Our target is a predicted transcriptional regulator from Microbacteriaceae with HTH and PUA-like domains, and the sequence here may be just one domain of it.

Target sequence: MSRVLLLSVRPRFAQGLLEGTKTAEVRRRFPDVPAGTTVVIYSSSPEKAVLGTMRARQLVRSNARDIWRDYADVIGIEHWELTEYLSGASECSVLELDAPDRWREPVRLPELRRLLNVEPAQSFRYLNGRQLTRLRALSMNNPEVPSMTRSIPVPALS

Starting minibinder: DLFERLKQIIKDFIRDELGGDESILDEFDDFMEDFESDSEYASEFERGELSEERRRDFMFSLVDFFKANNLKITKRTFDKLYDKLFA

Predicted starting complex, target first:
């Protein structure tokens, strides 16, 4: 019954959202999203995985030319990038997001397709509570092994 | 072949305009393979032309790649590359 938003973003923005340095997502058009909606973060090509969740704080309708003034520090792009993205738009939507919850294990696209029968949309789609529950269960592969026994990741330089 | 043409144009751009070295060009080859296998892009590569929507998405993915590799990209160089690829 409760709707869940599966939000598709590019990998750089997925990283910023789940680290908490990006708290606003700008879209040319977006439907109303109730405050408190769970937002599942799908990192698009080339990553192609669900990385975790956030919470929708509110959806704001705004003039495109006000976005930099109001959101520059939290949208994770440079001014010229925003200008290019909004070229030709007079209005846009800002989805404000908080409460990042990065999952220990991402859920990759083949698992989404095969095990959950979920295909991410270009921009977003809705999921139901059962799909979210199953998605969390896939990410919580806990075989009674301490989480610190996995290899220490080496930061990618490229 | 559209895919190969775009790939070569971008590699030349990385080398000549952005100052990228051979290791970045190798990373770029890996980056491009994901687009070649992406169903939305692959069908358009086969048709020989990316839609306007795919062009925009591809350009912003390139900006992300450049930034991840510490290559400076500005509005001017963005526009220049767009024109080389799609004009």
């Amino acid at each position: 019954m409760s709707r869940v938003l599966l939000l598709s973003v590019r990998p750089r923005f997925a990283q910023g959202l789940l680290e908490g340095t990006k708290t606003a997502e700008v879209r040319r058009r977006f439907p109303d999203v109730p405050a408190g909606t769970t937002v599942v973060i799908y990192s698009s090509s080339p990553e192609k995985a669900v990385l975790g969740t956030m919470r929708a704080r509110q959806l704001v309708r705004s003039n495109a030319r006000d976005i930099w003034r109001d959101y520059a520090d939290v949208i994770g792009i440079e001014h010229w990038e925003l200008t290019e993205y909004l070229s030709g738009a007079s209005e846009c939507s800002v989805l404000e997001l908080d409460a990042p919850d990065r999952w220990r294990e991402p859920v990759r696209l083949p698992e989404l397709r095969r095990l959950l029968n979920v295909e991410p949309a270009q921009s977003f789609r809705y999921l139901n509570g059962r799909q979210l529950t199953r998605l969390r269960a896939l990410s919580m592969n806990n075989p009674e092994v301490p989480s610190m026994t996995r290899s220490i990741p080496v930061p990618a330089l490229s | 072949d559209l895919f190969e043409r775009l790939k070569q144009i971008i590699k030349d751009f990385i080398r000549d305009e952005l100052g990228g070295d051979e290791s970045i060009l190798d990373e770029f080859d890996d980056f491009m393979e994901d687009f070649e296998s992406d169903s939305e892009y692959a069908s358009e590569f086969e048709r020989g032309e990316l839609s306007e929507e795919r062009r925009r998405d591809f350009m912003f993915s390139l900006v992300d790649f450049f930034k991840a590799n510490n290559l400076k990209i500005t509005k001017r160089t963005f526009d220049k590359l767009y024109d080389k690829l799609f004009a």

Every structure and every shift in binding that follows is a computed prediction, and none has been checked by measurement.

We begin with Phe60Trp and Asn69Gln in the binder, and predicted affinity stays about the same. Phe60, in helix 4, rests against the target's Glu84 and Tyr85. The larger tryptophan keeps Glu84 but trades Tyr85 for Trp80 and Glu81, and the binder shifts its position. Residue 69 has no lasting contact in either form. We seem to have exchanged one fit for another, so the starting sequence remains our working design.

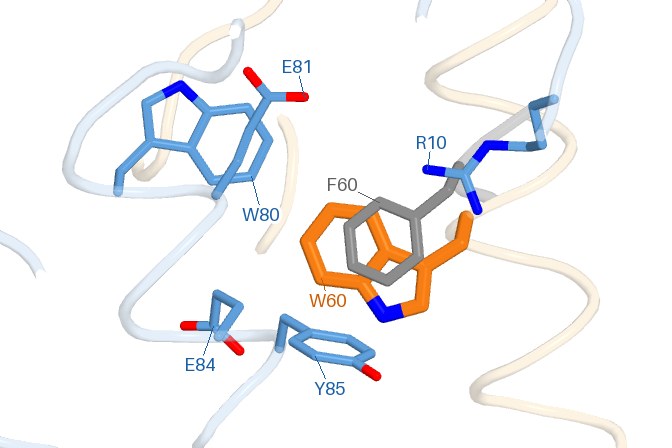
Phe60Trp, with the old side chain in gray, the new one in orange, and the target's Arg10, Trp80, Glu81, Glu84 and Tyr85 in blue. The close-ups each come from a single predicted structure, whose polar contacts are dashed; some don't hold up in repeat predictions, and the text doesn't count them.

Next come Ser37Asp and Asn69Ala, which leave the binder about as likely to bind, by the model. Ser37 in helix 2 has no stable partner, and aspartate only grazes the target's Lys48. The charges are complementary, but no salt bridge forms. Residue 69 again stays out of the interface, and we keep neither change.

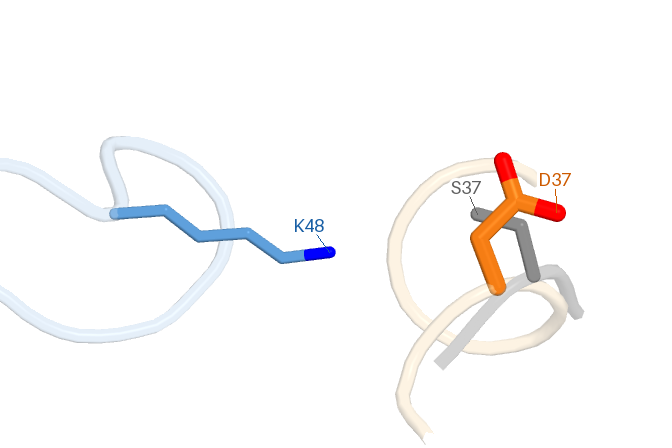
Ser37Asp, shown with the target's Lys48.

With Lys75Gln alone, predicted affinity is essentially unchanged. This lysine in helix 5 lies against the target's Trp80 and Glu84, forming a salt bridge with the glutamate. Glutamine still leans on Trp80 and offers Glu84 a hydrogen bond. So a positive charge here looks dispensable, though for now the lysine stays.

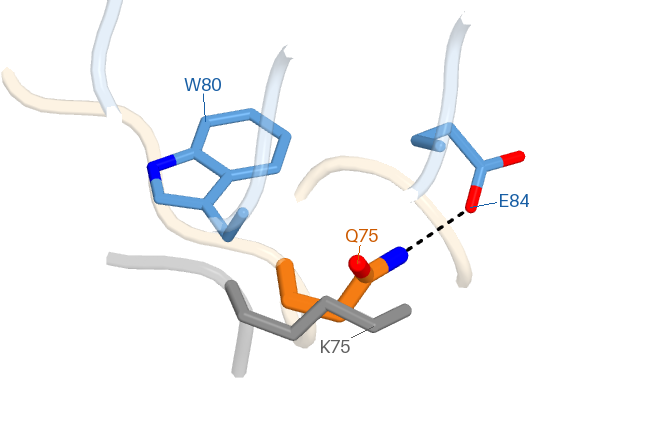
Lys75Gln beside the target's Trp80 and Glu84.

Now we combine Asp34Ser, Ser39Arg and Lys75Gln, and this variant is predicted to bind more tightly. Asp34 in helix 2 brushes the target's Ser45, Pro46 and Lys48, while the smaller serine lightly touches Ser45 and Lys48. In helix 3, arginine just reaches the oppositely charged target Glu119, where serine had no partner. Gln75 behaves as before, and the binder's Asp57 gains a hydrogen bond to the target's Gln122.

Since Lys75Gln made no difference alone, the gain probably involves one or both of the others. All three enter the working design.

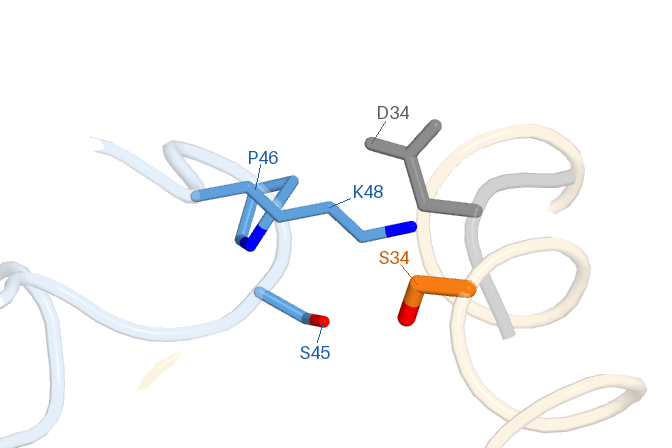
Asp34Ser with the target's Ser45, Pro46 and Lys48.

Arg39Gln, Asp64Glu and Lys67His together make the binder far less likely to bind, by the model. No reliable placement on the target emerges, so we can only examine what was there before. In helix 4, Asp64 forms salt bridges with the target's Arg10 and Arg12, and Lys67 does so with its Glu78 and Glu81.

Glutamate keeps the charge at 64 but moves it outward, histidine is shorter than lysine and mostly neutral, and glutamine removes the charge near the target's Glu119. Disturbing this charge pairing is a plausible cause, but we can't single out one change. We drop all three.

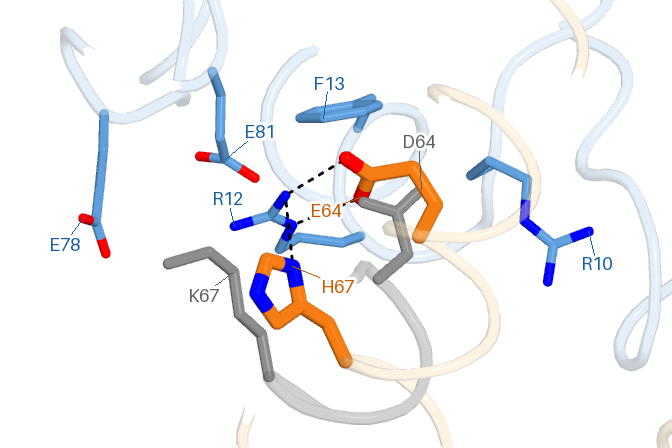
Asp64Glu and Lys67His among the target's Arg10, Arg12, Phe13, Glu78 and Glu81.

For Glu40Asp with Val63Arg, predicted affinity is much lower, and the model cannot settle on a bound arrangement. In the working design, Glu40 of helix 3 lies against the target's Gln122, and Val63 of helix 4 against its Trp80. Aspartate may fall short of its partner, while arginine puts a long, charged chain where a compact hydrophobic one met an aromatic ring. Either could be responsible, and neither is kept.

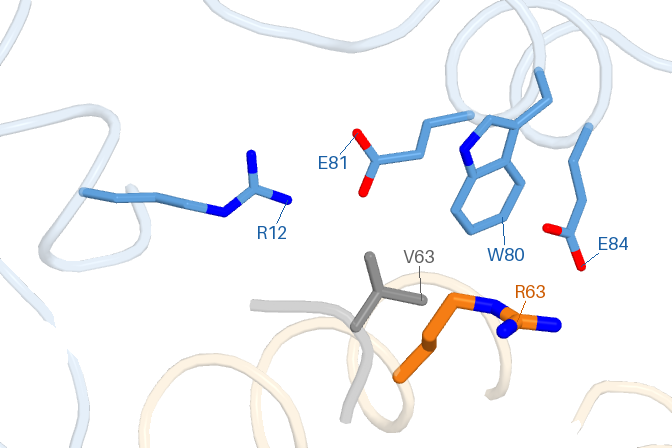
Val63Arg near the target's Arg12, Trp80, Glu81 and Glu84.

Lys84Leu, in the binder's helix 5, has no appreciable effect on predicted affinity. Neither side chain makes lasting contact with the target, so the added hydrophobic surface presumably has nothing to meet. We leave the lysine in place.

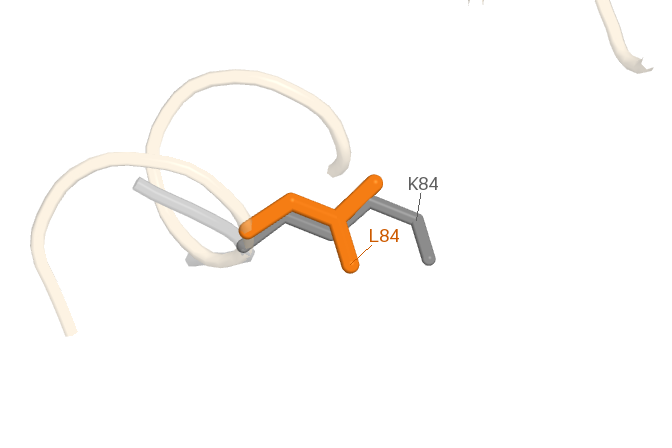
Lys84Leu, with no target residue near enough to draw.

Take Glu53Asp and Asp79Arg, a pair for which predicted affinity is higher. Glu53 in helix 4 only skims the target's Gln122, whereas aspartate forms a salt bridge with its Arg29. In helix 5, Asp79 sits near the target's Glu84, negative beside negative. Arginine turns that into a salt bridge and lies along the glutamate.

The neighbors adjust too. The binder's Arg56 gives up hydrogen bonds to the backbone of the target's Glu84 and Tyr85, and settles against Arg28 and Tyr85. Better charge matching is the likely explanation, though we can't divide the credit. Both changes go forward.

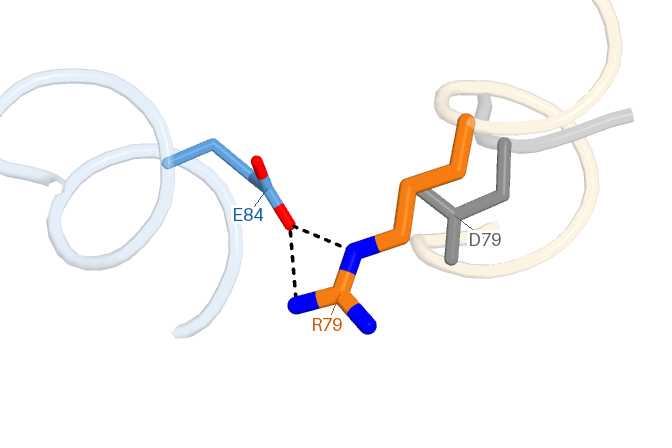
Asp79Arg and the target's Glu84.

With Ser37Thr and Asp57Trp, the variant is predicted to bind about as tightly as the working design. Ser37 by now hydrogen-bonds to the target's Lys48 and, through backbone, to Arg113. Threonine retains only the Lys48 bond. In helix 4, Asp57 rests on the target's Gln122, and tryptophan spreads further, onto Ser8, Val9, Arg10 and Ser44. Notice that a wider footprint need not mean a better prediction. We move on without this pair.

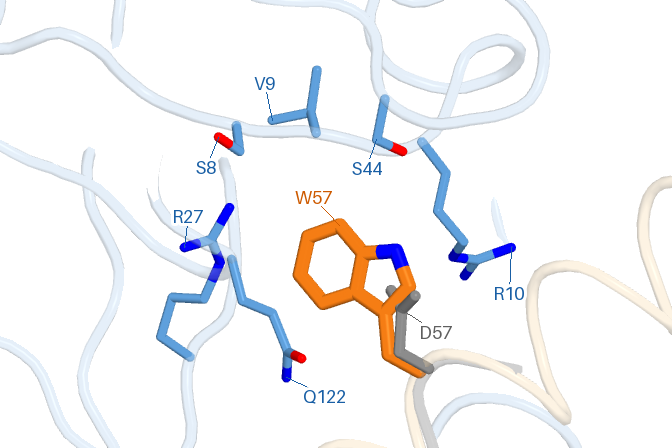
Asp57Trp with the target's Ser8, Val9, Arg10, Arg27, Ser44 and Gln122.

The variant carrying Ser34Trp and Phe60Asp is predicted to bind far more weakly, and has no dependable docked structure. Before the changes, Ser34 nestles against the target's Pro46, with backbone hydrogen bonds to Ser45 and Lys48, so tryptophan may simply be too large. Phe60 contacts the target's Arg10, Glu81, Glu84 and Tyr85. Tryptophan was tolerated there, but aspartate removes the ring and brings negative charge toward those glutamates. Both changes are suspects, and both are discarded.

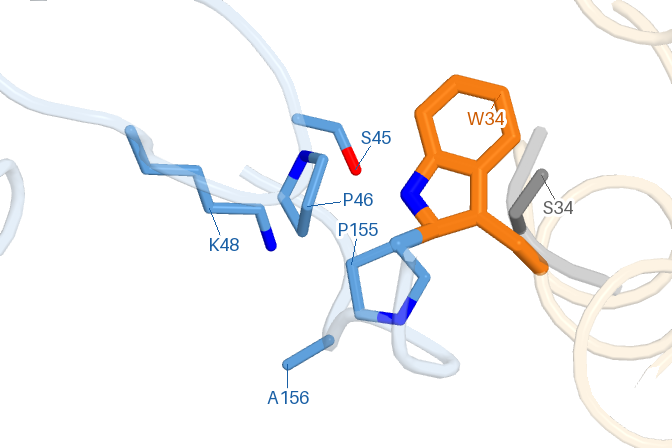
Ser34Trp with the target's Ser45, Pro46, Lys48, Pro155 and Ala156.

When we make Asp30Glu and Tyr82Arg, the binder is more likely to bind, by the model. Residue 30 in helix 2 has no steady partner before or after. Tyr82 in helix 5 has none either, but arginine reaches the target's Glu84 and forms a salt bridge. The binder's Asp53 also picks up a backbone hydrogen bond with the target's Gln122. The new bridge is the most visible explanation, although it isn't tested alone. Both changes join the working design.

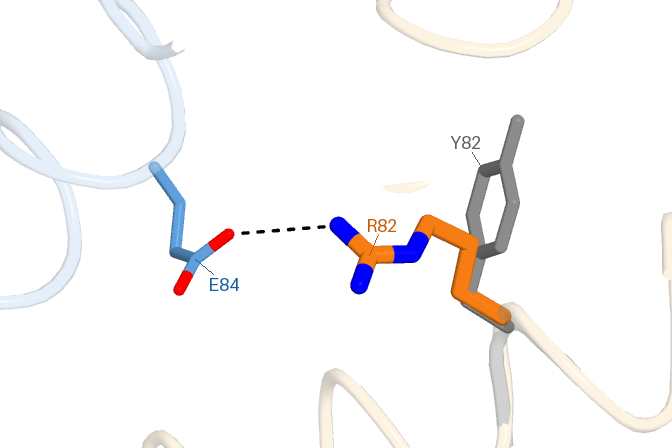
Tyr82Arg and the target's Glu84.

Leu62Val gives a higher predicted affinity by itself. Neither leucine nor valine at this helix 4 position makes sustained contact with the target, so the contacts don't explain the result. The binder's own packing may be involved, but that is a guess. We carry the valine forward.

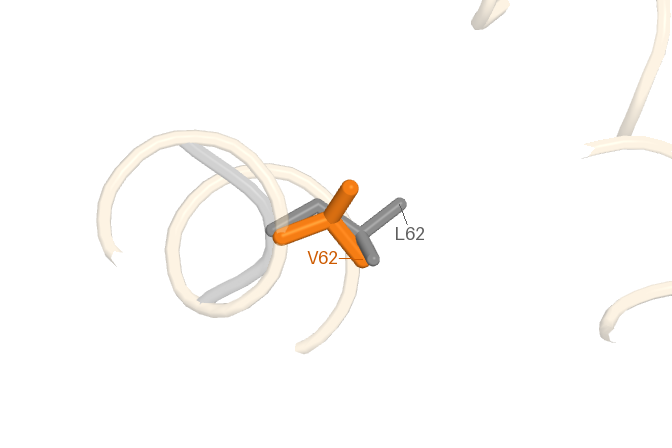
Leu62Val, where no target residue lies close enough to be shown.

Then we have Asp38Lys with Asp57Glu, and predicted affinity is lower. Asp38, in a loop, grazes the target's Ser45, and lysine makes glancing contacts with Ser44, Ser45 and Lys48. Glutamate at 57 turns a light touch on the target's Gln122 into packing and a hydrogen bond, but the binder's Ser37 loses its backbone bond to the target's Arg113. That loss, or placing lysine near lysine, may outweigh the added bond. The working design keeps its aspartates.

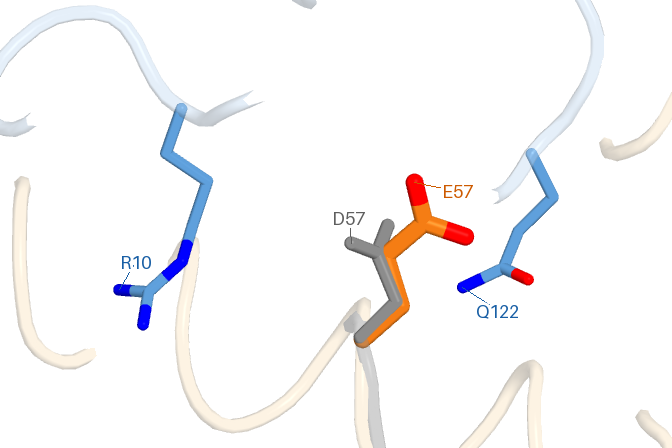
Asp57Glu beside the target's Arg10 and Gln122.

With Ser37Glu and Arg54Leu, the binder is predicted to bind more tightly. Glutamate turns serine's hydrogen bond with the target's Lys48 into a salt bridge and preserves the backbone bond to Arg113. Aspartate only grazed that lysine in an earlier background, so reach may matter as well as charge.

In helix 4, leucine gives up arginine's hydrogen bond to the target's Gln122 but still lies against it. The binder's Glu40 also packs there, while Asp53 loses its backbone bond to that glutamine. We adopt the pair without knowing each one's share.

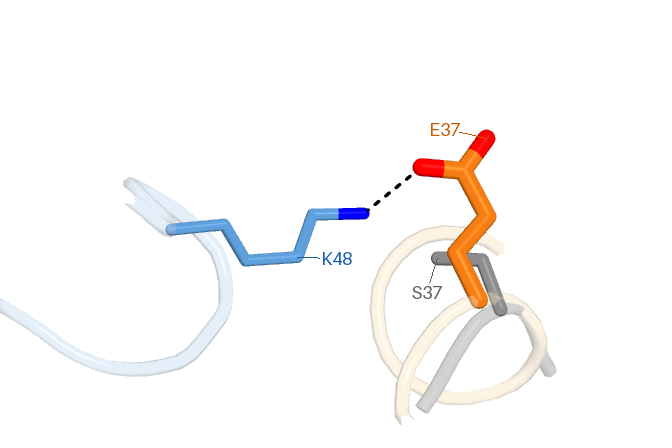
Ser37Glu and the target's Lys48.

Arg56Tyr leaves the binder less likely to bind, by the model. Arg56 in helix 4 rests on the target's Arg28 and Tyr85, despite the like charges of Arg28 and Arg29. Tyrosine removes that repulsion, keeps the packing and hydrogen-bonds to Arg28, which also gains a salt bridge from the binder's Glu52. It all looks favorable, so the contacts don't account for the outcome. Arginine stays.

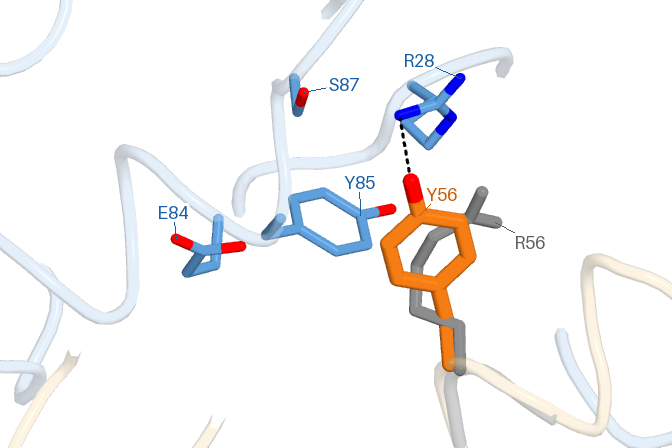
Arg56Tyr with the target's Arg28, Glu84, Tyr85 and Ser87.

The best design overall carries Asp30Glu, Asp34Ser, Ser37Glu, Ser39Arg, Glu53Asp, Arg54Leu, Leu62Val, Lys75Gln, Asp79Arg and Tyr82Arg. Its predicted affinity is much higher than that of the starting binder, and its interface is modelled with confidence.

Final sequence: DLFERLKQIIKDFIRDELGGDESILDEFDEFMESFEEDREYASEFERGELSEDLRRDFMFSVVDFFKANNLKITQRTFRKLRDKLFA

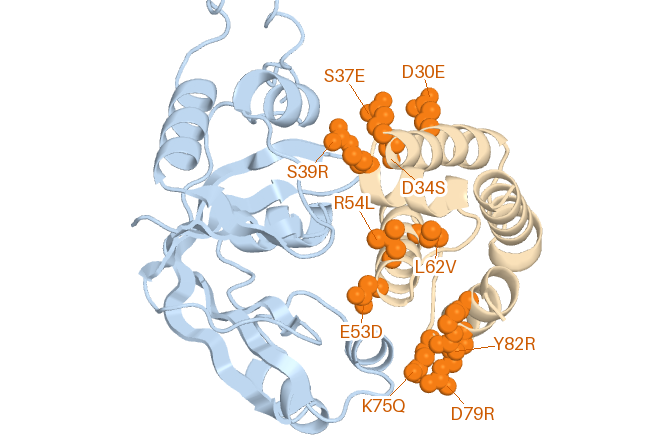
The final complex, with the target in pale blue, the binder in pale orange, and side chains that differ from the start as orange spheres.

So what does this target want? The predictions favor hydrophobic side chains along its helix bearing Trp80, Glu84 and Tyr85: an aromatic ring at binder position 60, with Val63, Ile73 and Phe78 against Trp80. Around these, they favor matched charges. The binder's Asp64 meets the target's Arg10 and Arg12, Lys67 meets Glu78 and Glu81, and arginines at 79 and 82 meet Glu84, helped by a hydrogen bond from Gln75.

Further along, they favor a small residue at 34 against the target's Pro46, glutamate at 37 for Lys48, arginine at 39 for Glu119 and aspartate at 53 for Arg29. The binder's Glu40, Leu54 and Asp57 gather around the target's Gln122. Arginine at 56 and valine at 62 are also preferred, for reasons the contacts don't reveal.

The predictions argue against tyrosine at 56. More tentatively, since these changes came in groups, they discourage charge at 60 or 63, bulk at 34, lysine at 38, a shorter chain at 40, and disturbing the salt bridges at 64 and 67.